Nanobody mutations against bacterial ATP synthase subunit delta

The target is subunit delta of a bacterial ATP synthase, the enzyme that makes ATP from an ion gradient. The site combines a helical face, where small and nonpolar residues lie among glutamates, with neighbouring strands and further helical surface.

Target sequence: MQEGTVGRRYARALLSSLEKESEGKLTQLEGELSAVAALLDRRQGHGDFRQAMLNPIFNVEQRKAVLKAIGDALKLDATTTRFLTLLVDKERMPQLPAIAAAFRDEVDHRVGRVRATILTAKPLSPSALADIVRGLEQRTGKRVVPDVAVDASVIAGVRAKIGGTVFDATVRARLDRLRAEFQVQ

Starting nanobody, 122 residues: QVQLVESGGGLVQAGGSLRLSCAASGLVFIIRSMGWFRQAPGKEREFVAAINRYGLADYADSVKGRFTISRDNSKNTQYLQMNSLKPEDTAVYYCAASFNGYIYSGGPYNYWGQGTQVTVSS

The predicted pose of the binder on its target:
């Protein structure tokens, strides 16, 4: 399945139509696409919405009617609604999660943000996370958006990745300080 | 489908403290960040603080060290602990929520509460 390739094509087309828009507007639209994509999630999503978009028994007009209702309920921007309507017309709603993820990446790149995957053996305190993010921002010169995951295979401490680059020296120093704080508590 | 309800405002003397709460209801699983803004009469709304689902927070310079934002994800509620209050902190405080996890001082927020008045007497 080439969902990632299709996702990037739609995401780039959407972003190119927004060439003159502010960082705030782009961030708003990214959040709205991600919210609608979350409704398609089998476990946490909205079952009626997911059926309307994905079950082949429903026709295009029925899908657009449901989409309009969700758009009104979530107060979606008109640009978001028009793009989702295009996806319904092109029968691409199953790929919306991939499209939303690709659009997020494109928007982040354009506005000077990077996503950092932070793997940790145990949940991080908010202050620990703030220190890690600040260190990564100093090293990269960009705003860092953390995506934190607990991974039992991490033996000790925290590993941070941005793209293919692993940042462990600055992160390690901050983790050692945090461990001292937890031991004092 | 998302509603935000603020509470905890009121009248307090300078140097005092208040704790604001904001509970989210409805389709709360789509909310990735929450924040507080304030607006004094005749002034533009200004950023106060924001917090994401991991507890990472940011603050306006004018409130750093005095205000603390926190979040209870199990109750879909955020809190703003306001200490060392000054008359300049007098404003209507608004709770805000966003579909994305980015913490922005002027960023896009999709939902807003009705506001709660905080008045700090000298």
């Amino acid at each position: 399945m080439q969902e990632g390739t299709v996702g990037r094509r739609y995401a780039r087309a959407l972003l190119s139509s927004l060439e003159k828009e502010s960082e705030g507007k782009l961030t708003q639209l990214e959040g709205e696409l991600s919210a609608v994509a979350a409704l398609l999630d089998r476990r946490q999503g909205h079952g009626d919405f997911r059926q309307a978009m994905l079950n082949p028994i429903f026709n295009v007009e029925q899908r657009k009617a449901v989409l309009k209702a969700i758009g009104d309920a979530l107060k979606l921007d008109a640009t978001t609604t028009r793009f989702l309507t295009l996806l319904v017309d092109k029968e691409r709603m199953p790929q919306l999660p991939a499209i939303a993820a690709a659009f997020r990446d494109e928007v982040d790149h354009r506005v000077g943000r990077v996503r950092a995957t932070i793997l940790t053996a145990k949940p991080l305190s908010p202050s620990a996370l703030a220190d890690i993010v600040r260190g990564l921002e100093q090293r990269t010169g960009k705003r860092v958006v953390p995506d934190v995951a607990v991974d039992a295979s991490v033996i000790a401490g925290v590993r941070a990745k941005i793209g293919g680059t692993v940042f462990d020296a600055t992160v390690r120093a901050r983790l050692d300080r945090l461990r001292a704080e937890f031991q004092v508590q | 489908q998302v509603q935000l309800v603020e509470s905890g405002g009121g009248l307090v003397q300078a140097g005092g403290s208040l704790r604001l709460s904001c509970a989210a209801s409805g389709l709360v699983f789509i909310i990735r960040s929450m924040g507080w803004f304030r607006q004094a009469p005749g002034k533009e709304r200004e950023f106060v603080a924001a917090i994401n689902r991991y507890g990472l927070a940011d603050y306006a310079d004018s409130v750093k060290g005095r205000f603390t934002i926190s979040r209870d994800n199990s109750k879909n509620t955020q809190y703003l602990q306001m200490n060392s209050l000054k008359p300049e902190d007098t404003a209507v405080y608004y709770c805000a929520a966003s579909f994305n996890g980015y913490i922005y001082s002027g960023g896009p927020y999709n939902y807003w509460g009705q506001g709660t008045q905080v008045t700090v007497s000298s």

Numbering is sequential along each chain, with no antibody scheme. All structures and effects here come from a prediction model, and real binding may differ.

In the starting model, the binder's CDR1 lies against target A35, A38 and L39, and CDR2 meets L129, A130 and the strand from P146 to V148. CDR3 reaches from the T27–A35 helix to R113, while framework Q1 hydrogen-bonds to the backbone of target A73. The starting nanobody is the first running best, and mutations always refer to the binder.

1. Y104M in CDR3 is predicted to weaken binding. The tyrosine grazes target R143, whereas methionine only brushes T27, and binder I30 loses its contact with target A35. A flexible chain may fill this space less well than a flat ring.

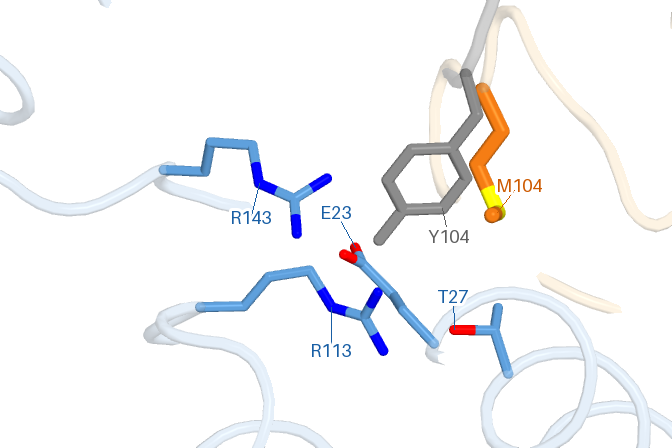
Y104M near target T27, R113 and R143, with the old side chain gray, the new one orange and target residues blue. In every panel, a dashed line is a polar contact in that particular model; the text follows the consensus of the predictions, so the two can differ.

2. I30P in CDR1 brings a large predicted loss. Isoleucine rests against target A35, and with proline the model finds no reliable placement for the nanobody. Proline shortens the nonpolar side chain and restricts the backbone, and either change could unsettle the loop.

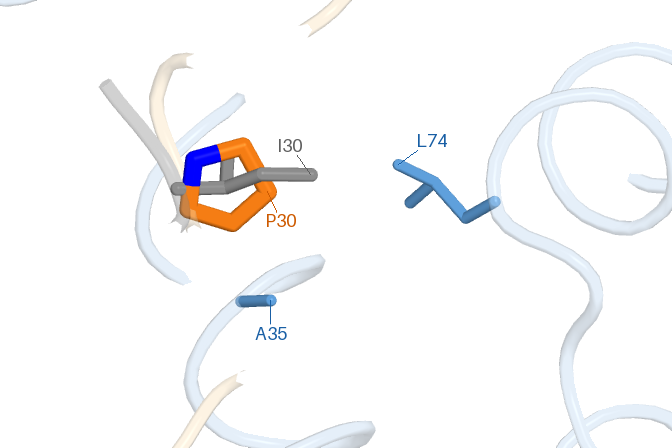
I30P beside target A35 and L74.

3. For Y102F in CDR3, the predicted effect is negative. The ring keeps its contact with target R113 and adds R143, so the contacts do not explain the loss. The missing hydroxyl may matter in such charged surroundings.

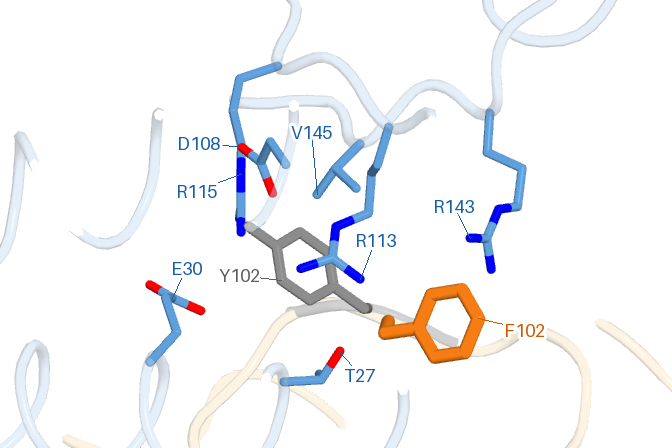
Y102F with target E30, R113 and R143 among the surrounding residues.

4. Y54Q in CDR2 and Y102K in CDR3 are together predicted to be very harmful. Y54 lies against target L129, D147 and V148 and hydrogen-bonds to D147, while Y102 leans on R113. Without these rings, the docking is uncertain. Lysine beside arginine could be repulsive, but the design cannot separate the two mutations.

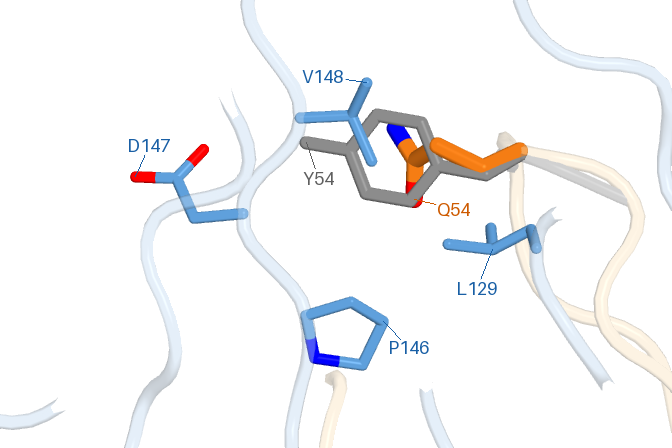
Y54Q, overlaid on the earlier design's pose, with target L129, D147 and V148.

5. Y104W in CDR3 is predicted to be harmless, with no clear gain. Where tyrosine only skims target R143, tryptophan lies against R113, R143 and V145. Binder N100 and Y102 gain hydrogen bonds to target E30, while I30 loses A35. Alongside design 1, this suggests that a ring suits the position, though added contacts need not add up to a benefit. The running best keeps Y104.

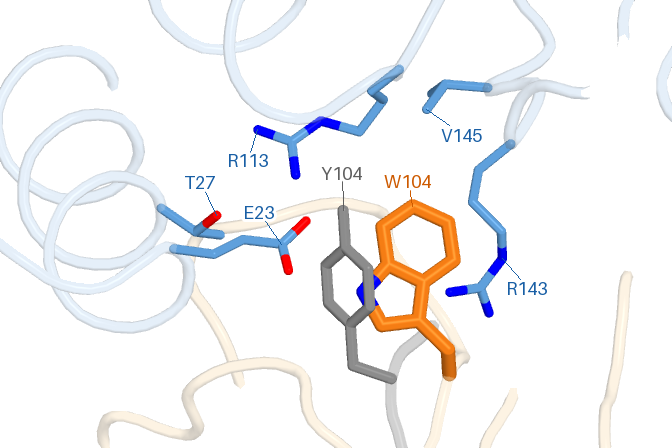
Y104W next to target R113, R143 and V145.

6. Y54R in CDR2 is predicted to weaken binding sharply. Arginine could in principle pair with target D147, yet no dependable complex emerges. Tyrosine offers both a hydrogen bond to D147 and a flat surface for L129 and V148, a combination that a flexible, charged chain probably cannot replace.

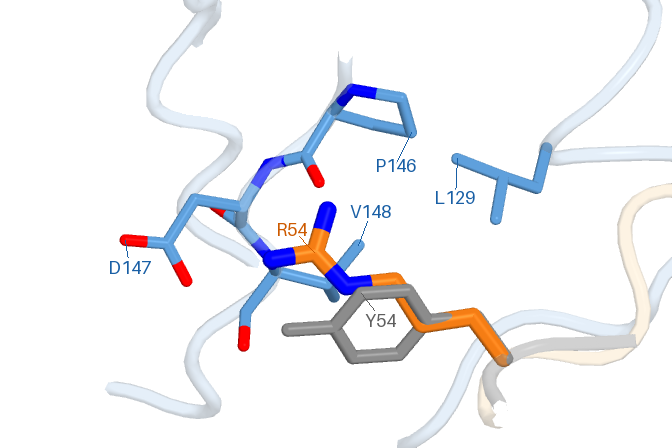
Y54R, superimposed on the earlier design's pose, near target L129, D147 and V148.

7. G55I in CDR2 with N110Y in CDR3 gives a large predicted loss. The original residues make only glancing contacts, G55 with target P126 and N110 with E32, but the double mutant cannot be placed with confidence. Both mutations add bulk, and either or both could be responsible.

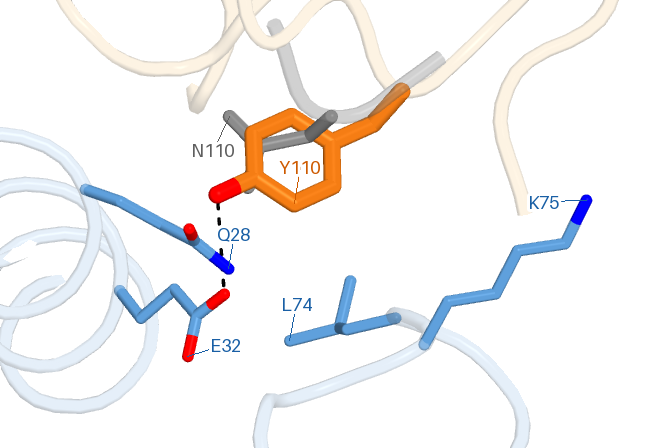
N110Y among target Q28, E32, L74 and K75.

8. The predicted effect of L56W in CDR2 is strongly negative. Leucine fits against the nonpolar patch of target L129, A130 and P146, while tryptophan leaves the binding mode unresolved. The indole is likely too large for this spot between helix and strand.

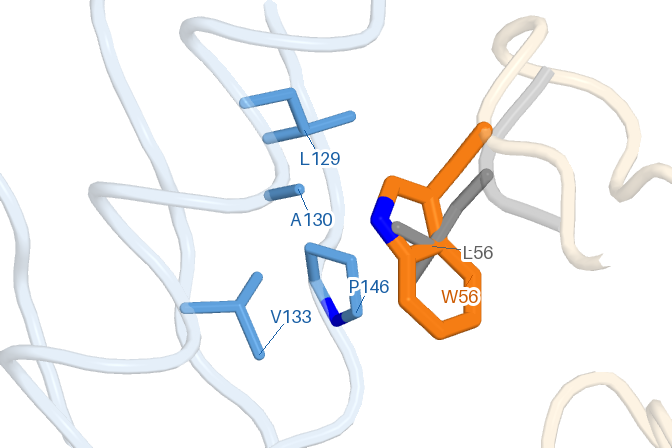
L56W facing target L129, A130, V133 and P146.

9. P108E in CDR3 is predicted to be very harmful. Proline sits against target T27 and Q28, and glutamate yields no trustworthy arrangement of the two chains. The mutation frees a constrained backbone and brings negative charge toward a helix that already carries E30 and E32, both plausible costs.

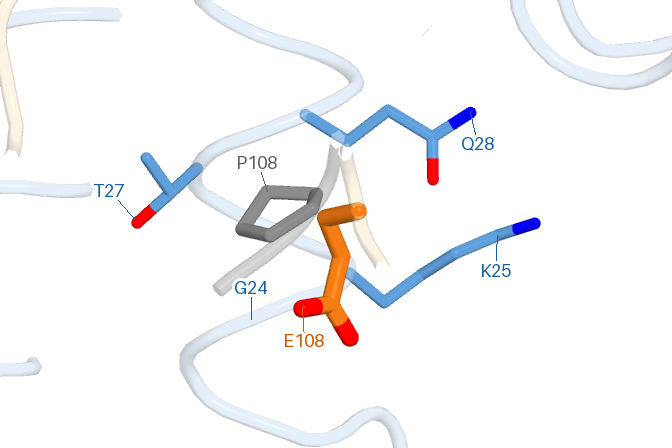
P108E by target G24, K25, T27 and Q28.

10. N110I in CDR3 leads to a large predicted loss. Asparagine just reaches target E32, and with isoleucine the model fails to settle on a complex. So light a contact hardly explains the result, although a branched nonpolar group is a poor partner for a carboxylate. Position 110 is evidently sensitive even without the G55I of design 7.

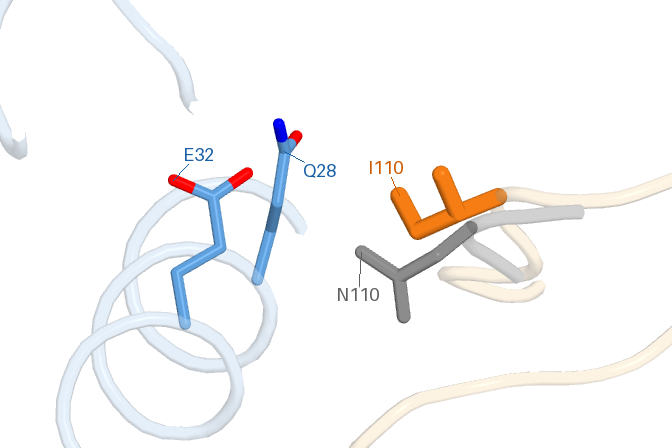
N110I near target Q28 and E32.

11. L56G in CDR2 is predicted to weaken binding greatly. Glycine removes the side chain that covers target L129, A130 and P146, and the nanobody's position becomes uncertain. Taken with design 8, this points to a patch that needs nonpolar filling of moderate size.

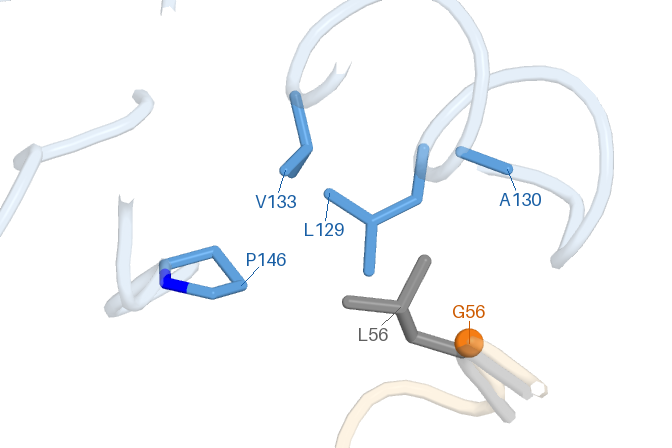
L56G, laid over the earlier design's pose, with target L129, A130, V133 and P146.

12. For I30R in CDR1, the predicted effect is strongly negative. A long, charged chain replaces the isoleucine on target A35, and no convincing docking results. Since proline also fares badly, the position appears to want a compact nonpolar side chain on an unrestricted backbone.

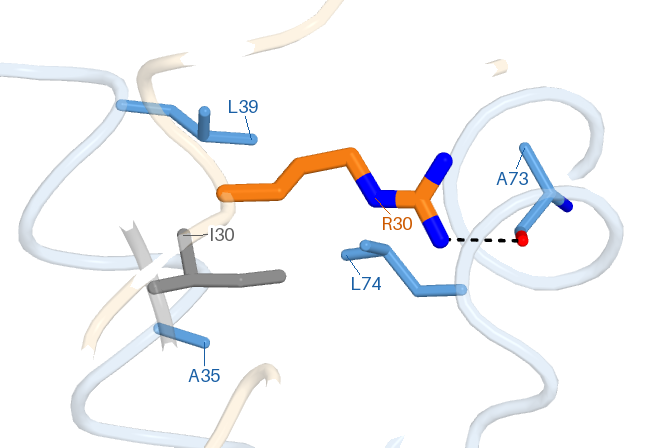
I30R among target A35, L39, A73 and L74.

13. F99L in CDR3 is predicted to strengthen binding. Leucine touches the same target residues as phenylalanine, G31, E32 and A35, so the contacts alone do not account for the gain. Glycine and alanine leave a shallow surface on the helix, where the smaller side chain may sit more comfortably than a rigid ring. This design becomes the running best.

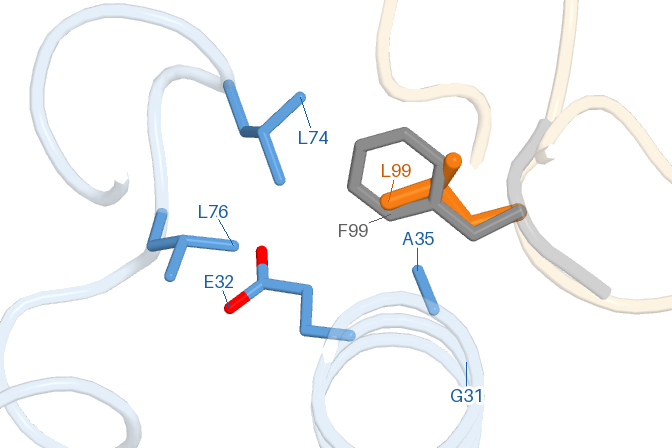
F99L against target G31, E32 and A35.

14. G55F in CDR2, added to the F99L design, is predicted to be very harmful. Phenylalanine turns a faint touch on target P126 into a full contact, but binder F29 loses A38 and Y54 loses L129. The added bulk may shift the nanobody at the expense of other contacts, or the loop may need glycine's backbone freedom.

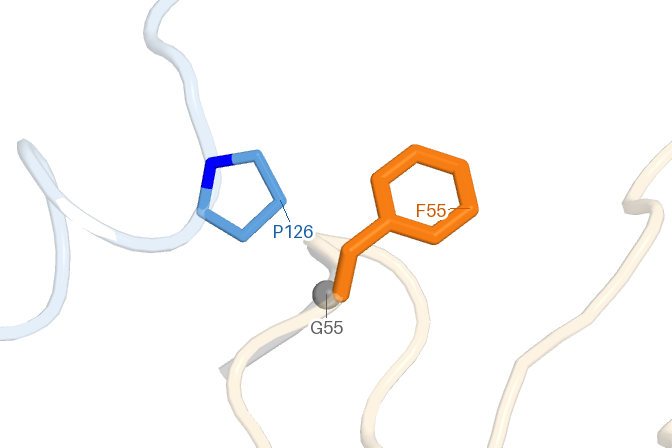
G55F beside target P126.

15. V28T and R32Q in CDR1 together give a predicted gain. Position 28 has no persistent target contact before or after, and glutamine gives up the marginal contact of R32 with target A38. Elsewhere, binder L56 gains target V133 and N110 gains a hydrogen bond to E32, while Y54 loses L129. The benefit may be indirect, through loop shape or docking angle, and cannot be assigned to either mutation. Both join F99L in the running best.

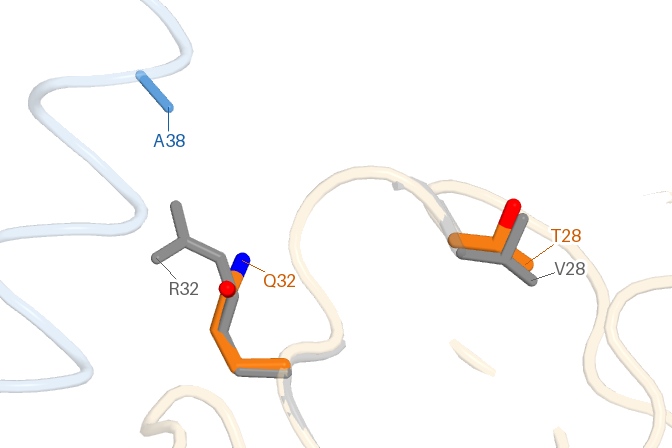
R32Q and V28T, shown with target A38.

16. L99F, which restores the original CDR3 residue, is predicted to weaken binding sharply. Target G31, E32 and A35 again remain in contact with either side chain. The preference for leucine thus holds with the new CDR1, probably as a matter of fit, and L99 stays.

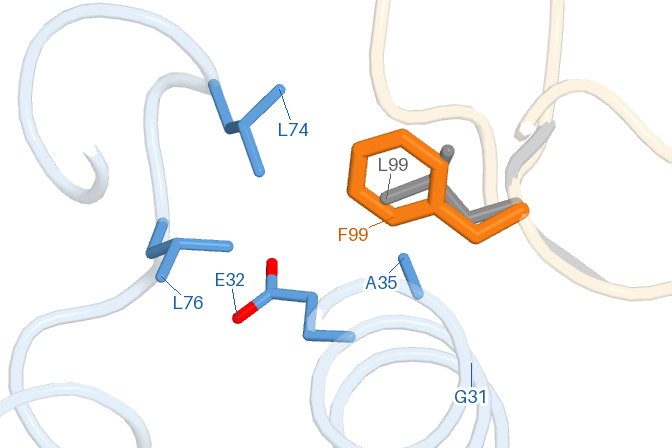
L99F over target G31, E32 and A35.

17. L99F combined with Y104D in CDR3 brings a large predicted loss. F99 keeps the contacts of leucine. In the running best Y104 hydrogen-bonds to target E137, and aspartate trades this for a salt bridge with R143. Binder R53 gains a salt bridge with D147, and Y54 regains L129 and bonds to the V148 backbone. Across the site, binder Q1 loses its backbone bond to A73, N100 its contact with T27, and N110 its bond to E32. L99F alone is already costly, so the effect of Y104D is unclear, but the new salt bridges do not rescue the design.

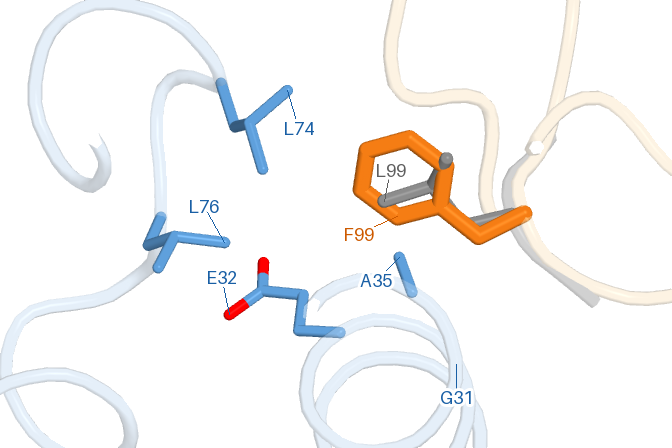
L99F in the double mutant, with target G31, E32, A35 and L74.

18. L99I and P108S in CDR3 are jointly predicted to be very harmful. In the running best, L99 covers target G31, E32 and A35 and P108 meets T27 and Q28, whereas the mutant has no well-defined bound position. Isoleucine branches closer to the backbone and serine loosens the loop, so either could disturb the fit along this helix.

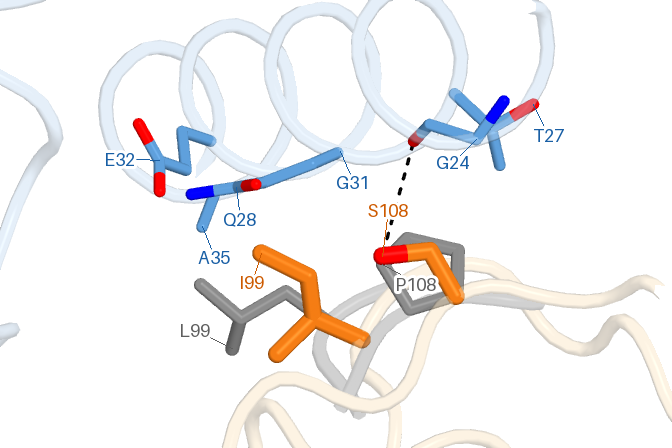
L99I and P108S along target T27, Q28, G31, E32 and A35.

The best design overall is design 15, carrying V28T, R32Q and F99L. Its interface is modelled with confidence, and its predicted gain over the start is large.

Final sequence: QVQLVESGGGLVQAGGSLRLSCAASGLTFIIQSMGWFRQAPGKEREFVAAINRYGLADYADSVKGRFTISRDNSKNTQYLQMNSLKPEDTAVYYCAASLNGYIYSGGPYNYWGQGTQVTVSS

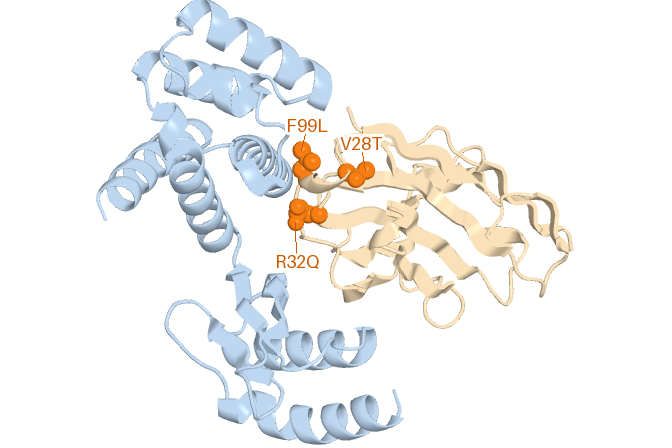
The final complex, with the target pale blue, the binder pale orange and the side chains that differ from the start as orange spheres.

Against this target, the predictions favor moderately sized nonpolar side chains on the helical surfaces. These are binder I30 on target A35 and L74, L99 on G31, E32 and A35, P108 on T27 and Q28, and L56 on L129, A130, V133 and P146. Binder F29 on A38 and L39, and the hydrogen bonds from Q1 and Y111 to the backbone of A73 and L74, also belong to the interface but are untested by mutation.

Near the target's charges, the predictions favor neutral hydrogen-bonding residues: Y54 at D147, Y102 at R113 and R143, and N110 at E32. Position 104 accepts tyrosine or tryptophan, position 55 does best as glycine, and T28 with Q32 is favored as a pair. The changes to avoid are arginine at 30 or 54, proline at 30, glutamate at 108, isoleucine at 110, methionine at 104, phenylalanine at 55, 99 or 102, and a much larger or smaller residue at 56.